Shaping a nanobody interface against a DUF721 protein

The target is a DUF721 domain-containing protein from Flavobacteriales. Its site is largely helical and brings together two stretches of the chain, with both hydrophobic and charged side chains.

Target sequence: MNKPDLRGISEILKVFKDPFRDKNAYKLGLVQNAWIEILGNQAFQKVRKFSLKGETLYVKCDSNSLRHELSMQKTRLVNAIQVKLGEEVNISEIILN

Starting nanobody sequence: QVQLQESGGGLVQPGGSLRLSCAASGLTFSIPIMGWFRQAPGKEREFVAMIRLIIGSTDYADSVKGRFTISRDNGKNTVYLQMDSLKPEDTAVYYCAAASRGTGGPLRPEDVDSWGQGTQVTVSS

Here is the predicted structure of the unmutated complex.
Amino acid sequence: MNKPDLRGISEILKVFKDPFRDKNAYKLGLVQNAWIEILGNQAFQKVRKFSLKGETLYVKCDSNSLRHELSMQKTRLVNAIQVKLGEEVNISEIILN
Amino acid sequence: QVQLQESGGGLVQPGGSLRLSCAASGLTFSIPIMGWFRQAPGKEREFVAMIRLIIGSTDYADSVKGRFTISRDNGKNTVYLQMDSLKPEDTAVYYCAAASRGTGGPLRPEDVDSWGQGTQVTVSS
Repeated sequence: MNKPDLRGISEILKVFKDPFRDKNAYKLGLVQNAWIEILGNQAFQKVRKFSLKGETLYVKCDSNSLRHELSMQKTRLVNAIQVKLGEEVNISEIILN
Repeated sequence: QVQLQESGGGLVQPGGSLRLSCAASGLTFSIPIMGWFRQAPGKEREFVAMIRLIIGSTDYADSVKGRFTISRDNGKNTVYLQMDSLKPEDTAVYYCAAASRGTGGPLRPEDVDSWGQGTQVTVSS
């Protein structure tokens, strides 16, 4: 009865392989702060959802006018956010839904 | 590096108007915020107005709301401060400011990355 539980080993390896599962939430917090500092609180209140996958920031925005303005200024927005974030988070593009 | 050049200051009677301009040059493509501060003799430099260049939203000091209007040009390299209904209390050196970040509200002097040289506005009889 000293046969290791393969499910237990697998569970340990899953935790070890993803020890930073909260890291995405931390990065999103930094991005949200940068957004507020650059675009203001009112623009932040019009965002329904932020999500970050890799270096792509997804922004769900309920305001057609805000989405339009941001889509015309994507390069400036990406650069401004990246300057604020420094080396902690890399954003290479923004997708506006 | 961003360089800021103000113009449009001068002497005006109470109730008059002036339009200040601030042209930004250098590495301007990433500037998200520009604004105006002013400093009267013996006083601290105080916030007047700001504009967020990406979305065009604005904030104003209470003392100038309804009288001053900040705006941007189509290329967003120049901002303007239209000053109407000027009072002697508006007499100051006006400084253009550029910032890479803010607090989500009005700019503070410590948030500013680049200042202009200043332009004198004098409101006197």

All structures and binding effects described here come from computation, and none has been measured in a laboratory. Residues are numbered sequentially along each chain, without an antibody scheme.

The site spans roughly N33 to A43 and L66 to K84 of the target. At the start, the binder's CDR1 lies against target I38, N79 and A80, its CDR2 covers L39 and the surface around L77, and its CDR3 reaches E37 and K84. Each step mutates the best design so far and is compared with it, and only improvements are carried forward.

After I54T and G104P, the binder is predicted to hold the target more loosely than the starting design does. Binder I54 rests against target L39, Q73, R76 and L77, whereas G104 only grazes the surface. The variant cannot be placed reliably, but threonine would offer less hydrophobic surface, and proline may constrain CDR3.

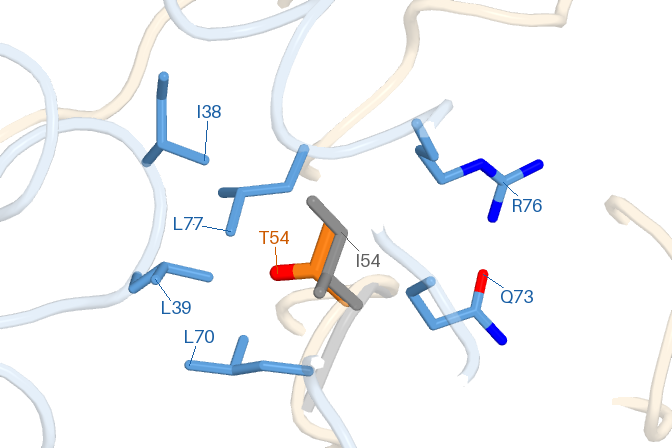
I54T laid onto the earlier pose near target L39, Q73, R76 and L77, with the old side chain gray, the new one orange and target residues blue. Dashes in these pictures mark polar contacts in a single prediction; some don't hold up in repeat predictions, and the text doesn't count them.

With P32W and R101E, predicted affinity decreases. Binder P32 sits against target I38 and A80, where tryptophan may be too bulky. Glutamate would relieve the like-charge pairing of binder R101 with target K84, but no dependable model of the complex shows whether it helps.

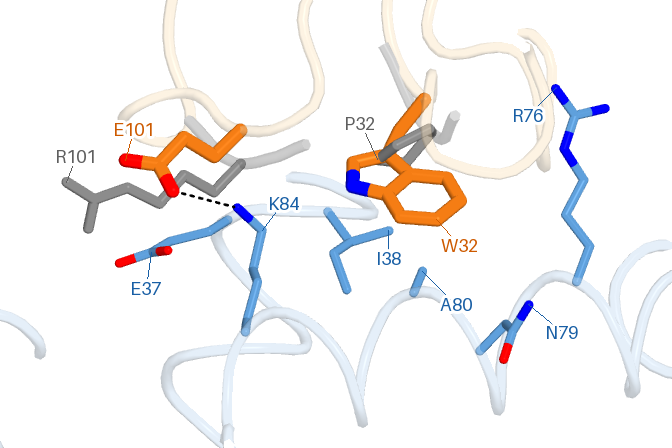
P32W and R101E beside target I38, A80 and K84.

Introducing R101G and D111E increases the computed affinity, and both mutations are kept. Glycine only brushes target E37 and K84, and binder position 111 makes no lasting contact before or after. Relief of the repulsion from target K84 is a plausible explanation, although neither mutation is tested alone.

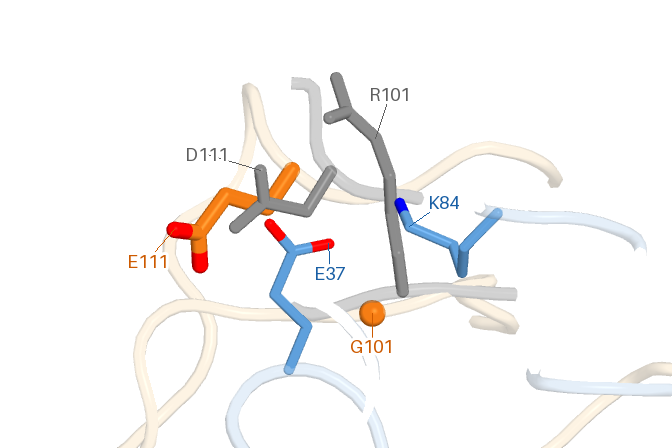
R101G and D111E, with target E37 and K84.

After G101E and G102Y, the modelled hold is far looser than that of the best design so far. Binder G102 forms a backbone-to-backbone hydrogen bond with target E37. The variant's placement is uncertain, but replacing both glycines may distort this turn while bringing a negative charge near that glutamate.

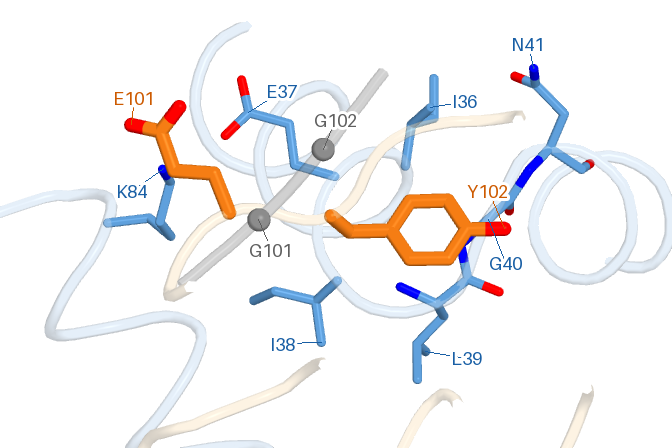
G101E and G102Y on the earlier pose, near target E37, I38 and K84.

With S30D and I33V, affinity is expected to fall sharply. Binder S30 lightly touches target N79, A80 and V83, and binder I33 skims target E37 and I38. Such faint contacts do not explain the loss, and no trustworthy bound structure emerges.

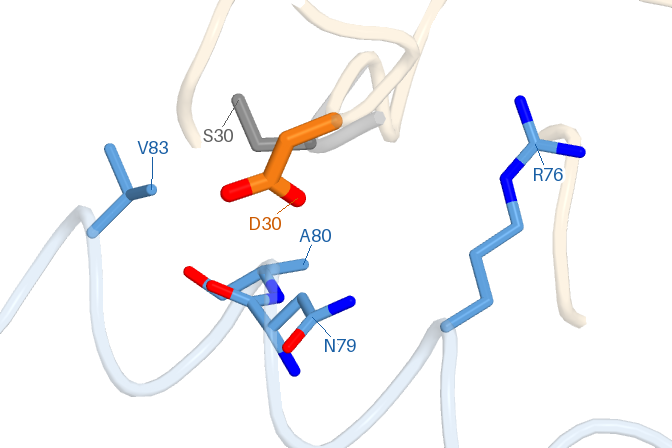
S30D on the earlier pose, near target N79, A80 and V83.

Introducing F29S and L53F greatly lowers predicted affinity. Binder F29 leans on target N79, and binder L53 on target R76. Serine may give up packing while phenylalanine crowds its neighbours, though the new contacts cannot be assigned.

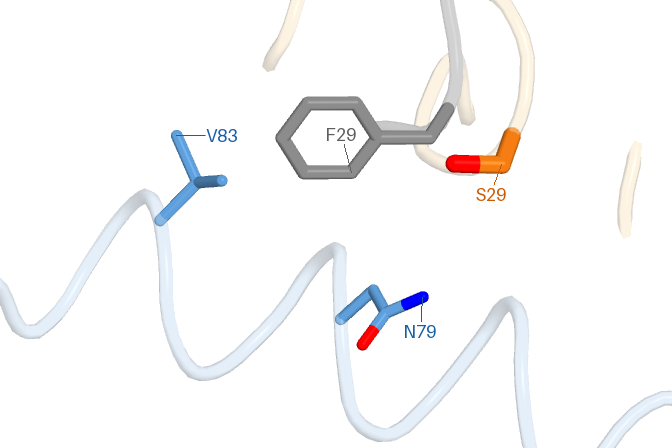
F29S beside target N79 and V83.

After L53K and S100E, the binder is predicted to grip far more loosely, with no settled orientation. Lysine puts a positive charge where leucine meets target R76, which suggests repulsion. Binder S100 is barely in reach of target I38 and K84, and any attraction between the new glutamate and K84 appears insufficient.

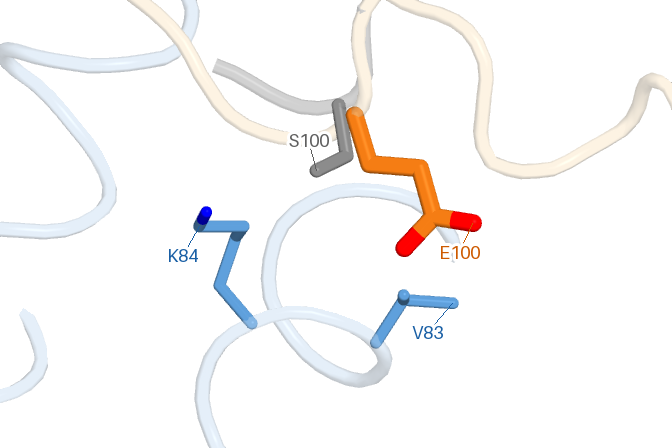
S100E on the earlier pose, near target V83 and K84.

With S30I and I54Y, computed affinity drops steeply. Isoleucine adds bulk close to target N79 and A80, and tyrosine brings a hydroxyl toward the hydrophobic L39 and L77. Either could disturb the fit, but the modelled complex is too uncertain to say.

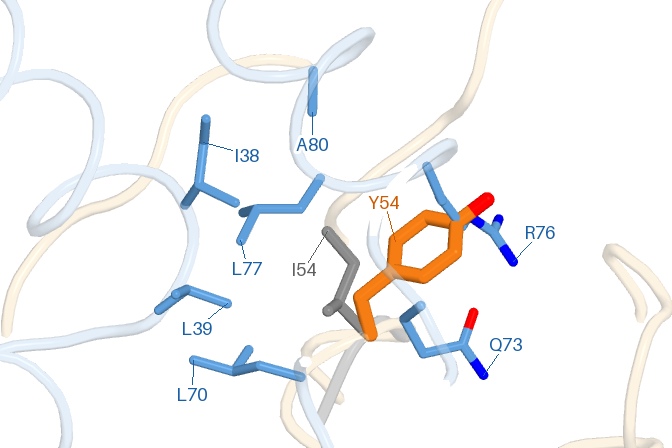
I54Y on the earlier pose, among target L39, Q73, R76 and L77.

Introducing F29L and I31L leaves predicted affinity about unchanged, so neither is kept. Binder position 29 trades packing against target N79 for a glancing contact with V83, and binder position 31 loses its backbone hydrogen bond to target R76. These contacts therefore seem dispensable.

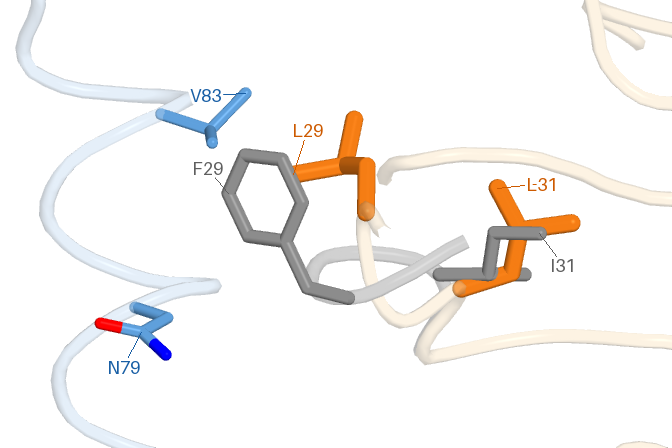
F29L and I31L, with target N79 and V83.

After R52V and I54Q, the modelled hold is much weaker and the binding geometry is unresolved. Binder R52 lies across target L39 and G40, which the short valine may fail to reach. Glutamine meanwhile puts a polar amide where isoleucine covers target L39 and L77.

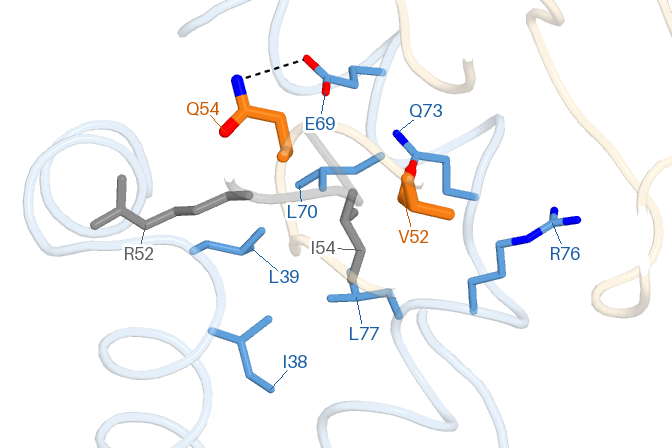
R52V and I54Q near target L39, Q73, R76 and L77.

With T103R and G105P, predicted affinity rises greatly, and both are carried forward. Binder T103 scarcely meets target I36 and N41, whereas arginine packs against I36 and E37 and forms a salt bridge with the latter. Binder R52 also gains a hydrogen bond to the backbone of target E37. A long, positive side chain seems suited to this pairing of hydrophobic and acidic residues. Proline makes no steady contact, but may contribute by stiffening CDR3.

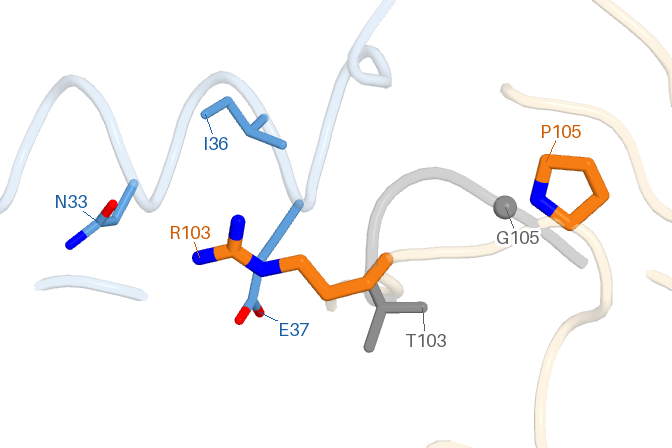
T103R and G105P, with target N33, I36 and E37.

Introducing I55W and G102Y sharply reduces computed affinity and leaves no credible bound arrangement. Binder I55 contacts target L39, where tryptophan may not fit. Tyrosine again replaces the glycine that bonds to the backbone of target E37, so both losses involving G102Y may reflect a need for a small, flexible residue.

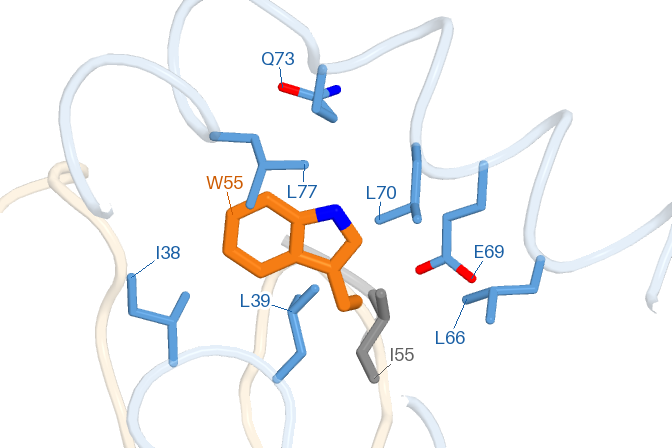
I55W near target L39, L66 and L70.

After F29D and I54F, the binder is predicted to hold on more tightly, and this becomes the best design so far. Binder F54 retains the contacts with target L39, Q73, R76 and L77, extends to I38 and A80, and hydrogen-bonds through its backbone to Q73. The ring plausibly fills this patch more completely. Binder D29 exchanges packing on target T75 and N79 for a backbone hydrogen bond to R76, whose charge it may also complement. Target A80 now meets binder S30 in place of P32. Either mutation could account for the gain.

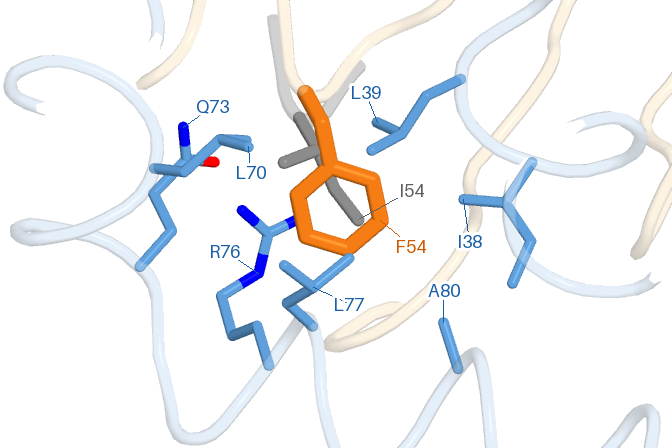
I54F among target I38, L39, Q73, R76, L77 and A80.

With D29G and F54Y, affinity is expected to decrease greatly. Glycine preserves the backbone bond to target R76, and tyrosine keeps the contacts of phenylalanine while adding a hydrogen bond to the R76 backbone. The contacts thus do not explain the loss. Burial of the hydroxyl, loss of the negative charge or a more mobile CDR1 might.

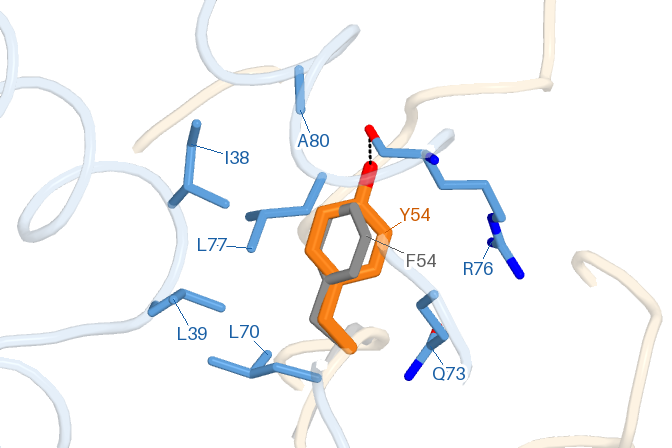
F54Y among target I38, L39, R76 and L77.

Introducing F54R and S100L causes a large fall in predicted affinity, with no reliable placement of the binder. Arginine probably pays heavily for bringing a charge among target I38, L39 and L77, next to the positive R76. Leucine adds bulk where binder S100 only skirts target I38, V83 and K84.

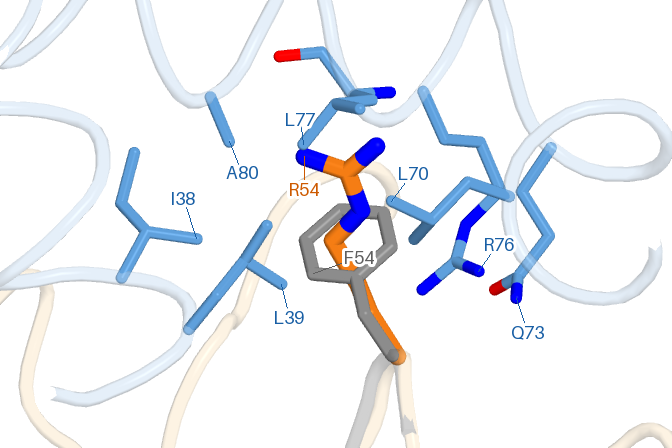
F54R on the earlier pose, among target I38, L39, R76 and L77.

After I31Y and R52T, the computed hold is far looser. Binder I31 hardly touches target R76, but binder R52 hydrogen-bonds to the backbone of target E37 and I38 and covers L39 and G40. Threonine is probably too short to do the same, though the variant's geometry remains unclear.

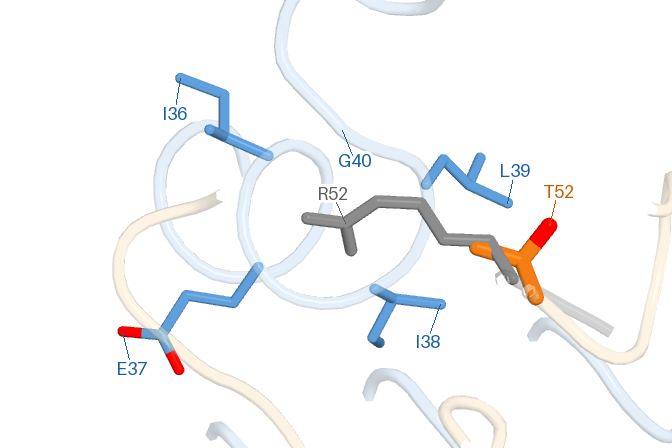
R52T on the earlier pose, near target E37, I38, L39 and G40.

With S30D and R103S, predicted affinity falls far, and no convincing complex results. In the best design so far, binder S30 nestles against target N79 and A80, while binder R103 hydrogen-bonds to target N33 and rests on I36. Serine likely lacks that reach, and aspartate may be hard to accommodate against the helix.

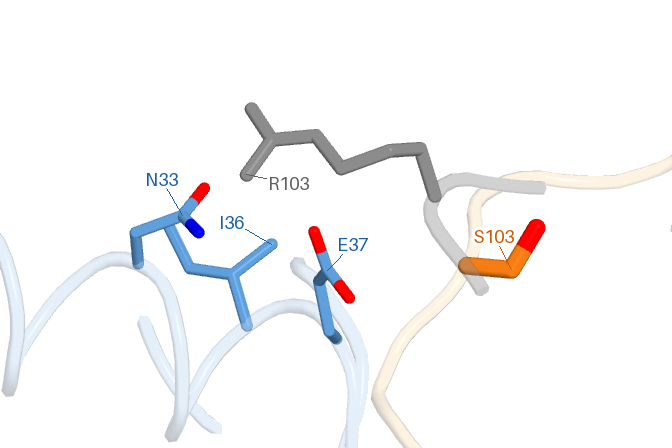
R103S on the earlier pose, near target N33, I36 and E37.

The best design overall carries F29D, I54F, R101G, T103R, G105P and D111E. It is predicted to bind far better than the starting nanobody, and its interface is modelled with confidence.

Final sequence: QVQLQESGGGLVQPGGSLRLSCAASGLTDSIPIMGWFRQAPGKEREFVAMIRLFIGSTDYADSVKGRFTISRDNGKNTVYLQMDSLKPEDTAVYYCAAASGGRGPPLRPEEVDSWGQGTQVTVSS

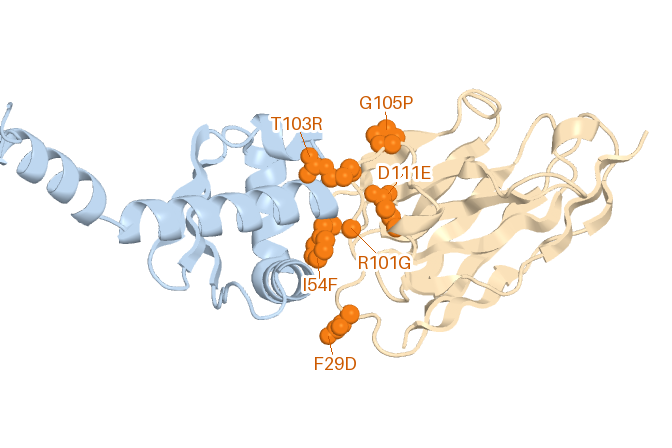
The final complex, with the target pale blue, the binder pale orange and the side chains that differ from the start as orange spheres.

Because the mutations come in pairs, preferences at single positions remain inferences. The predictions favor a hydrophobic residue at binder position 54, preferably phenylalanine, against the target patch around I38, L39 and L77, with binder I55 alongside. They favor arginine at binder position 52 to reach the backbone of target E37 and I38, and at 103 to reach target N33, I36 and E37. Binder glycines at 101 and 102 suit the close approach to target E37, while binder D29, S30 and P32 fit along target R76, N79, A80 and I38.

The predictions disfavor designs with polar or charged groups at binder position 54, even the hydroxyl of tyrosine, with short replacements for either arginine, or with added bulk at positions 30, 32, 55 and 102. They also argue for keeping positive charge away from target R76 and K84.